The starting design was an 89-residue helical minibinder, which lay with its second and third helices against a largely helical nodulation protein from the Rhizobium/Agrobacterium group. The structures and binding outcomes described here all came from computation, not from experiment.

Target sequence: MSIVGRLISRFPHRELPIRRLLAQSAEFRAVCADYEEALAAMRHWQATNCDAKAKEYGAFASELEAEIVRMLDLSTEPKP

Starting design: SPSPFALIAEAVEEQFGGMYPALIVAAESSDIVVNMPELSDAEKVAQLRNILRELRALDAKHRGEMPPEAQKLVDDFDKALKESIAALQ

Helix 2 made most of the interface, with P21, V25, E28, S29, I32 and V33 spread over the target's N-terminus and its stretch from R19 to E37. M36 followed in a loop, helix 3 added Q47, I51 and E54, and E13 reached over from helix 1. Each mutant was built on the current lead and compared with it.

The first mutant, E13L with E54Y, was predicted to bind far more weakly than the starting design. E13 had hydrogen-bonded to the backbone of target M1, while E54 had rested on target A26 and formed a salt bridge with target R29. Both carboxylates were now gone and no reliable pose emerged, so neither edit could be blamed alone.

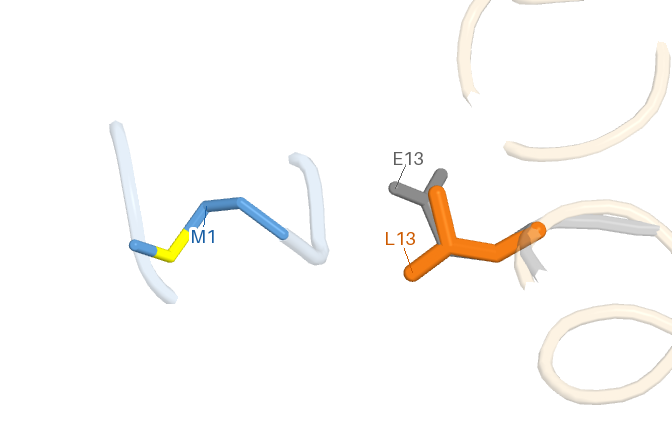
E13L laid onto the earlier pose near target M1, with the old side chain gray, the new one orange and target residues blue. Throughout, dashed lines are the polar contacts of just the one model drawn; some don't hold up in repeat predictions, and the text doesn't count them.

With I32A, predicted binding suffered badly. In helix 2, I32 had packed against target R19 and L22, and the mutant found no convincing placement. A methyl group probably could not fill the space beside the leucine and the arginine's aliphatic stem.

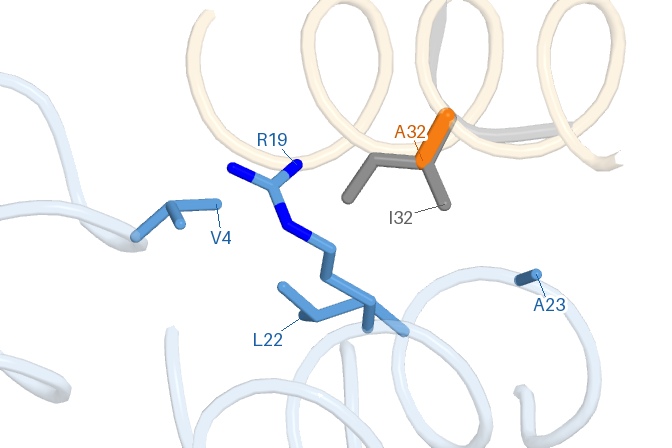
I32A laid onto the earlier pose, with target V4, R19, L22 and A23.

In the Q47E mutant, the modelled interaction was strengthened. The helix 3 glutamine had touched target A23 and Q24, whereas the similarly sized glutamate kept only Q24. No new salt bridge appeared, and the contacts did not explain the gain. This mutant became the current lead.

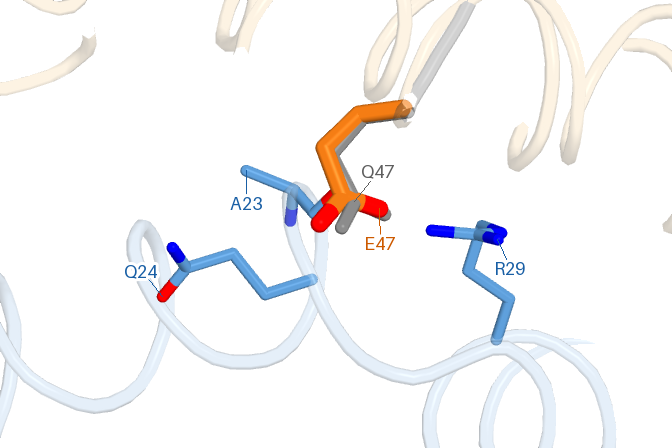
Q47E with target A23, Q24 and R29.

E28N yielded what was expected to be a much looser binder. From helix 2, E28 had packed on target S2 and I3 and hydrogen-bonded to the backbone of I3 and V4, where a target helix begins. A carboxylate suits the free amide groups at the start of a helix. The shorter, neutral asparagine presumably could not serve them as well, and no dependable pose was found.

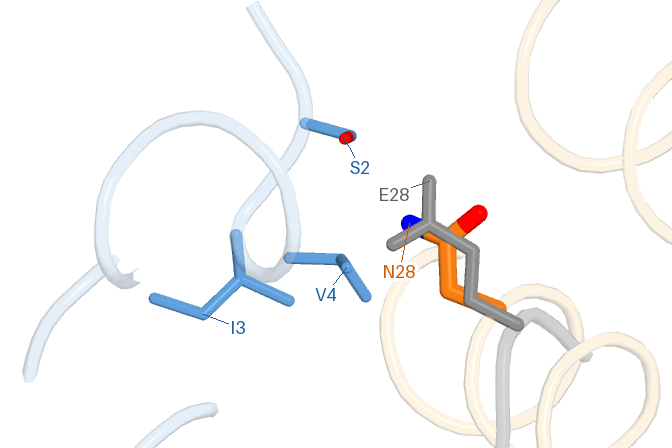
E28N with target S2, I3 and V4.

For S29W with E47W, the predicted binding outlook was strongly negative. The small helix 2 serine had sat against target L22 and R29, hydrogen-bonding to the L22 backbone, and E47 had touched target Q24. The complex could no longer be placed with confidence. Crowding at position 29 was a plausible cause, though the paired edits left that open.

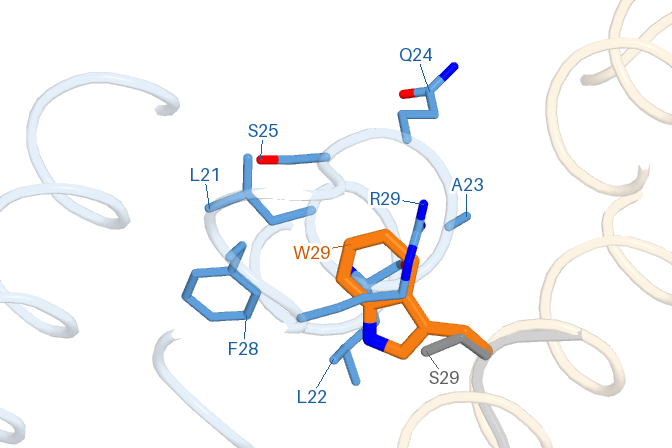
S29W laid onto the earlier pose, with target L21 through S25, F28 and R29.

The A22G mutant was predicted to bind on par with the current lead. This helix 2 position only grazed target A33, as alanine or as glycine, so the methyl group apparently contributed little. The alanine stayed.

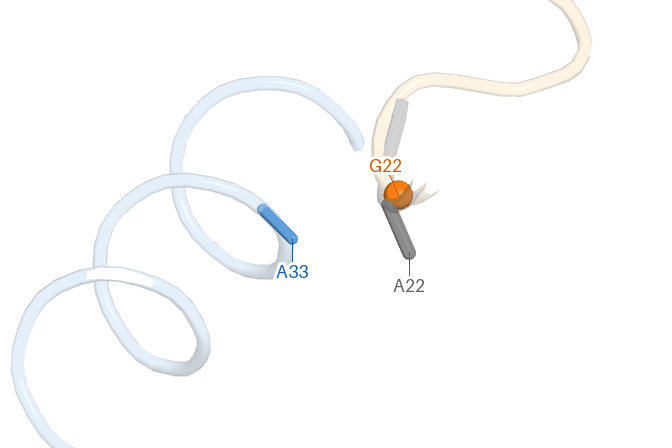
A22G with target A33.

With L7A and A57E together, computed binding improved. Neither position, in helices 1 and 3 respectively, held a steady target contact before or after, although binder E13 gained a salt bridge with target R6. The effect may have been indirect, perhaps through how the helices settled, and could not be assigned to either edit or to that bridge. Both edits joined Q47E in the current lead.

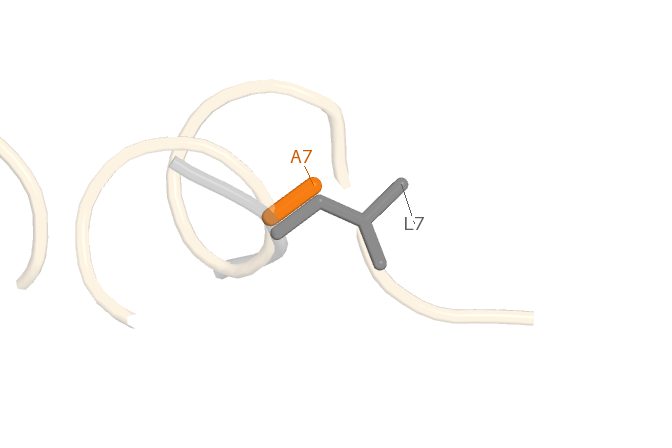
L7A, with no target residue near enough to draw.

In the K82E mutant, the predicted interaction was preserved. Neither lysine nor glutamate at this helix 4 position engaged the target, which probably explained why reversing the charge mattered so little. The edit was not kept.

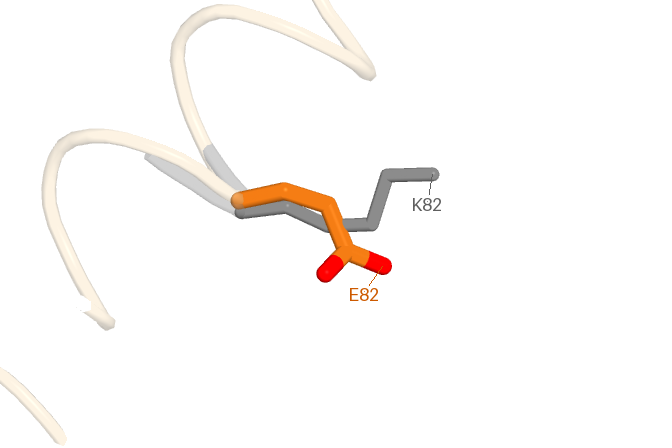
K82E, with no target residue within drawing range.

E38L, applied to the current lead, gave a far looser binder in the prediction. The loop glutamate had only brushed target R20. The leucine turned up in a different pose, packing on target L7, R10 and E65, with backbone hydrogen bonds to target R6 and E65. An exposed hydrophobic side chain may have favored a competing site, and its new contacts were no sign of a better complex.

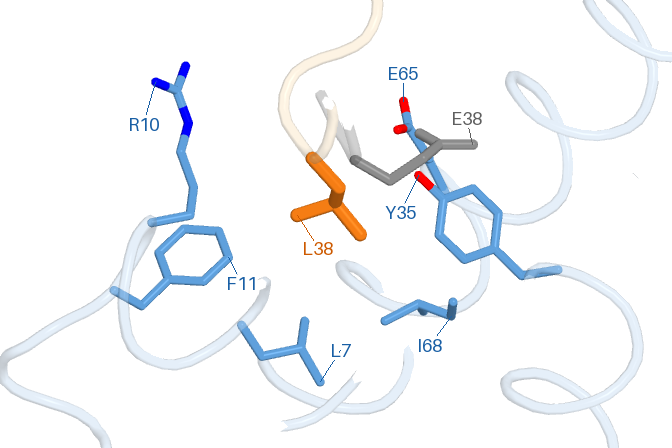
E38L with the old binder laid onto the new pose, near target L7, R10, F11, Y35, E65 and I68.

The modelled outlook for E13D was neutral. The shorter aspartate lost the salt bridge to target R6 and made no steady contact in its place. That suggested the bridge from helix 1 was dispensable, though the current lead kept E13.

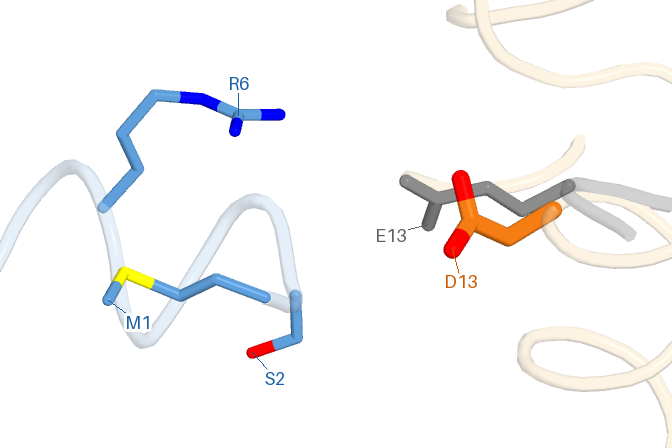
E13D with target M1, S2 and R6.

The mutant combining A7L and E47F was expected to bind much more weakly. The restored leucine still lay clear of the target, while the phenylalanine packed on target R19 instead of Q24 in a shifted pose. Binder P21 lost target E37, and the bridge from E13 to target R6 broke. Either the ring or the partial reversal of an earlier gain could have been responsible.

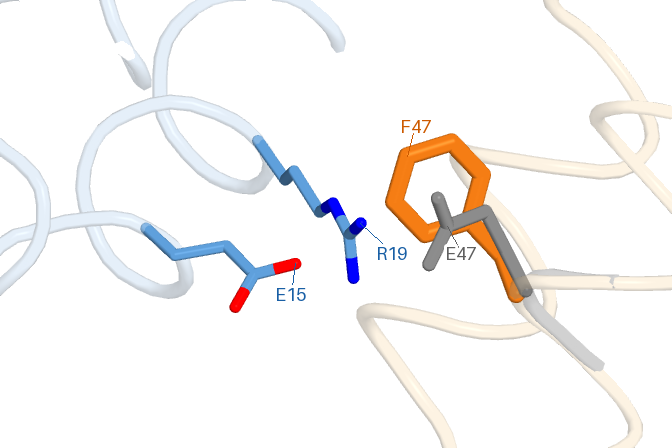
E47F with the old binder laid onto the new pose, near target E15 and R19.

When I32F was paired with L39F, predicted binding suffered. F32 kept target R19 and L22 and added V4, and loop residue 39 went from skimming target Q24 to packing on both A23 and Q24. However, binder E28 lost its packing on target S2 and I3, and E13 lost target R6. The added bulk seemed to have eased the binder off the target's N-terminus, though which ring did so was unclear.

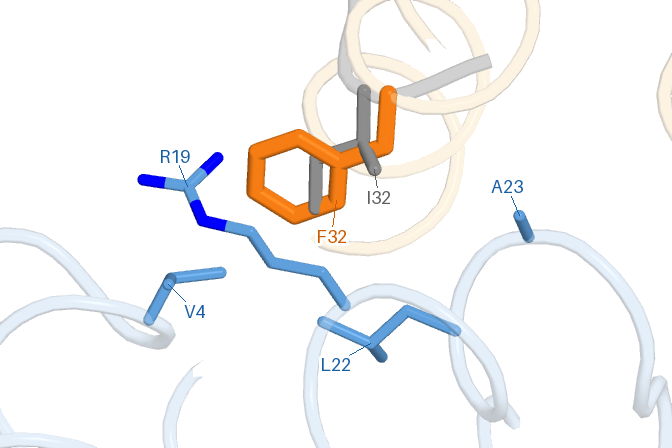
I32F with target V4, R19, L22 and A23.

In the mutant carrying A22L and E47I, the computed interaction was greatly weakened. Binder L22 now packed properly on target A33, but I47 made only glancing contact with target A23 and Q24. Binder I24 lost its hold on target I3, and E13 traded target R6 for the M1 backbone. The binder may have rocked slightly, but the two edits could not be separated.

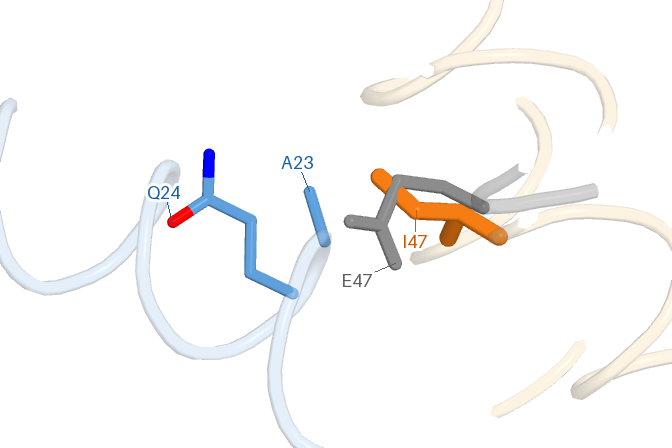
E47I with target A23 and Q24.

E28I with E54Y yielded a much looser predicted binder. I28 kept only packing on target V4, giving up S2, I3 and the backbone hydrogen bonds, while Y54 lost both target A26 and the salt bridge to R29. Binder I24 also left target I3, E13 moved from target R6 to M1, and V25 picked up target C32. The result fitted the need for a carboxylate suggested by E28N, but E54Y was again not tested alone.

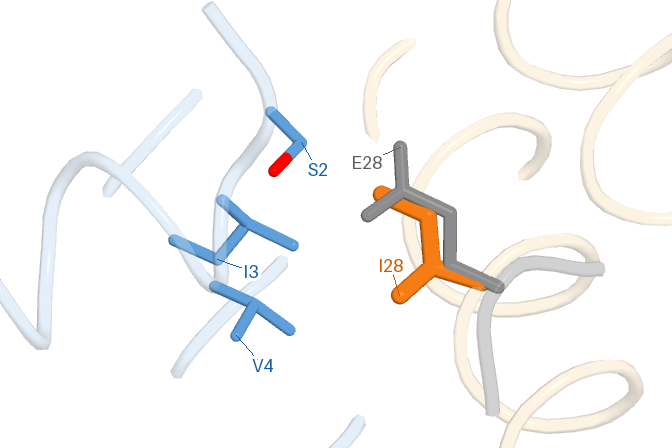
E28I with target S2, I3 and V4.

The outlook for S29Y was, by prediction, sharply negative. No trustworthy pose remained, and this time the serine was the only residue changed. Tyrosine also has a hydroxyl, but at the end of a ring that probably could not fit against target L22 and R29 or reproduce the close backbone hydrogen bond. Tryptophan would have faced the same shortage of room.

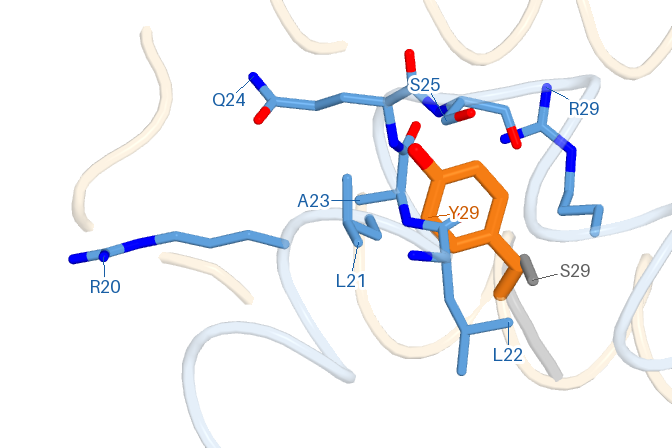
S29Y laid onto the earlier pose, with target R20 through S25 and R29.

The E47Y mutant was expected to bind about as well as the current lead. Tyrosine kept target Q24 and regained A23, so position 47 needed neither a negative charge nor a modest size. That cast suspicion on the partner edits in the earlier W, F and I mutants, without clearing those side chains. Glutamate was retained.

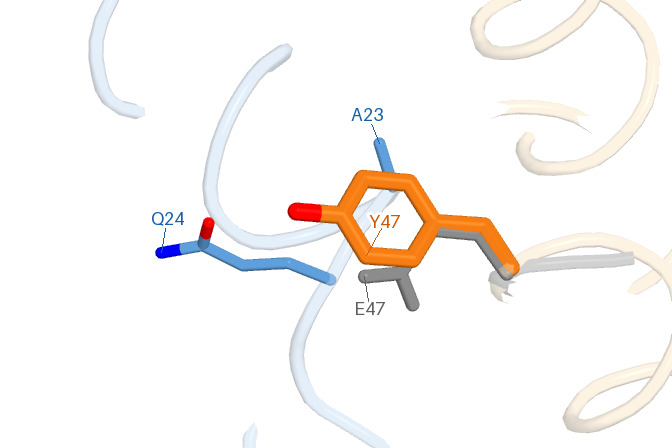
E47Y with target A23 and Q24.

As for I24V, modelled binding was essentially unaffected. Both branched side chains packed from helix 2 onto target I3, so the smaller one apparently sufficed. The current lead kept isoleucine.

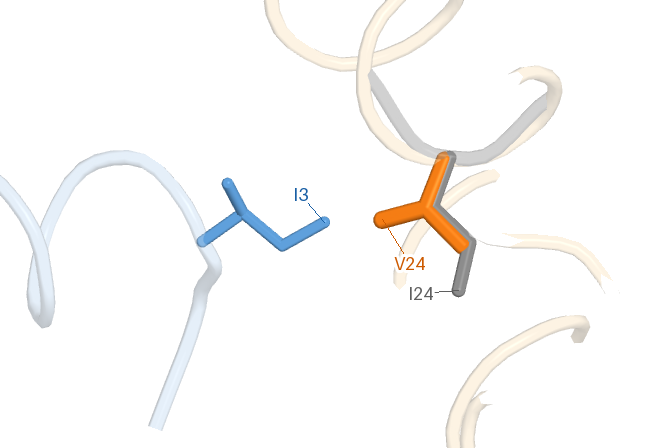
I24V with target I3.

In the V33Y mutant, the predicted interaction was severely weakened. The helix 2 valine had packed on target A23, and with tyrosine there was no credible pose. An alanine lets a partner helix come very close, which likely left no space for a ring.

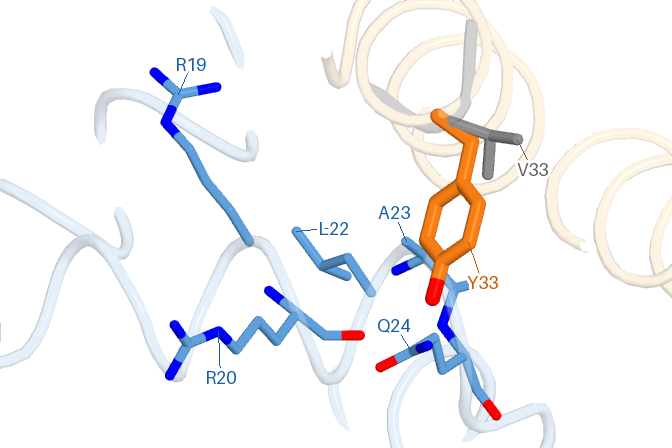
V33Y laid onto the earlier pose, with target R19, R20, L22, A23 and Q24.

E13Q gave a binder predicted to be equivalent to the current lead. The neutral amide lost the salt bridge to target R6, while binder M36 gained packing on target R20. Like E13D, it suggested that the bridge carried little weight, and it was not adopted.

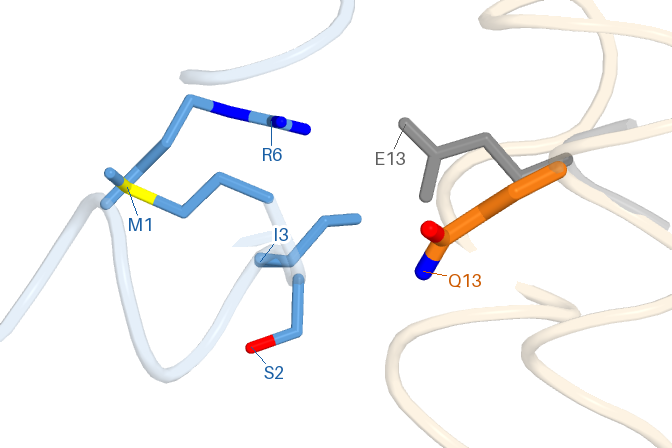
E13Q with target M1, S2, I3 and R6.

The best design overall therefore carried L7A, Q47E and A57E. It had a confidently modelled interface and was predicted to bind far better than the starting design.

Final design: SPSPFAAIAEAVEEQFGGMYPALIVAAESSDIVVNMPELSDAEKVAELRNILRELRELDAKHRGEMPPEAQKLVDDFDKALKESIAALQ

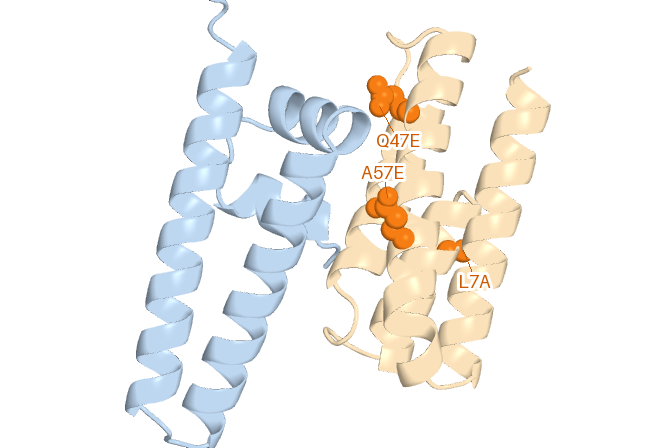
The whole final complex, with the target pale blue, the binder pale orange and the side chains changed from the start as orange spheres.

For this target, the predictions favored a close-fitting helix 2. They called for glutamate at binder position 28 against the backbone of target I3 and V4, a small serine at 29 against target L22 and R29, a full-sized aliphatic side chain at 32 against target R19 and L22, and a compact one at 33 against target A23. Binder P21, V25, M36 and I51 supplied further packing but were never varied. The bridge from E54 to target R29 looked worth keeping, although it was only removed alongside other edits.

There was more latitude at the edges, where binder position 47 took glutamate or tyrosine, 24 isoleucine or valine, 22 alanine or glycine, and 13 glutamate, aspartate or glutamine. Away from the interface, A7 and E57 were favored as a pair. The predictions argued against rings at 29 and 33, shrinking 32 to alanine, giving up the carboxylate at 28 and putting leucine at loop position 38, and they did not reward extra contacts that came at the cost of the existing fit.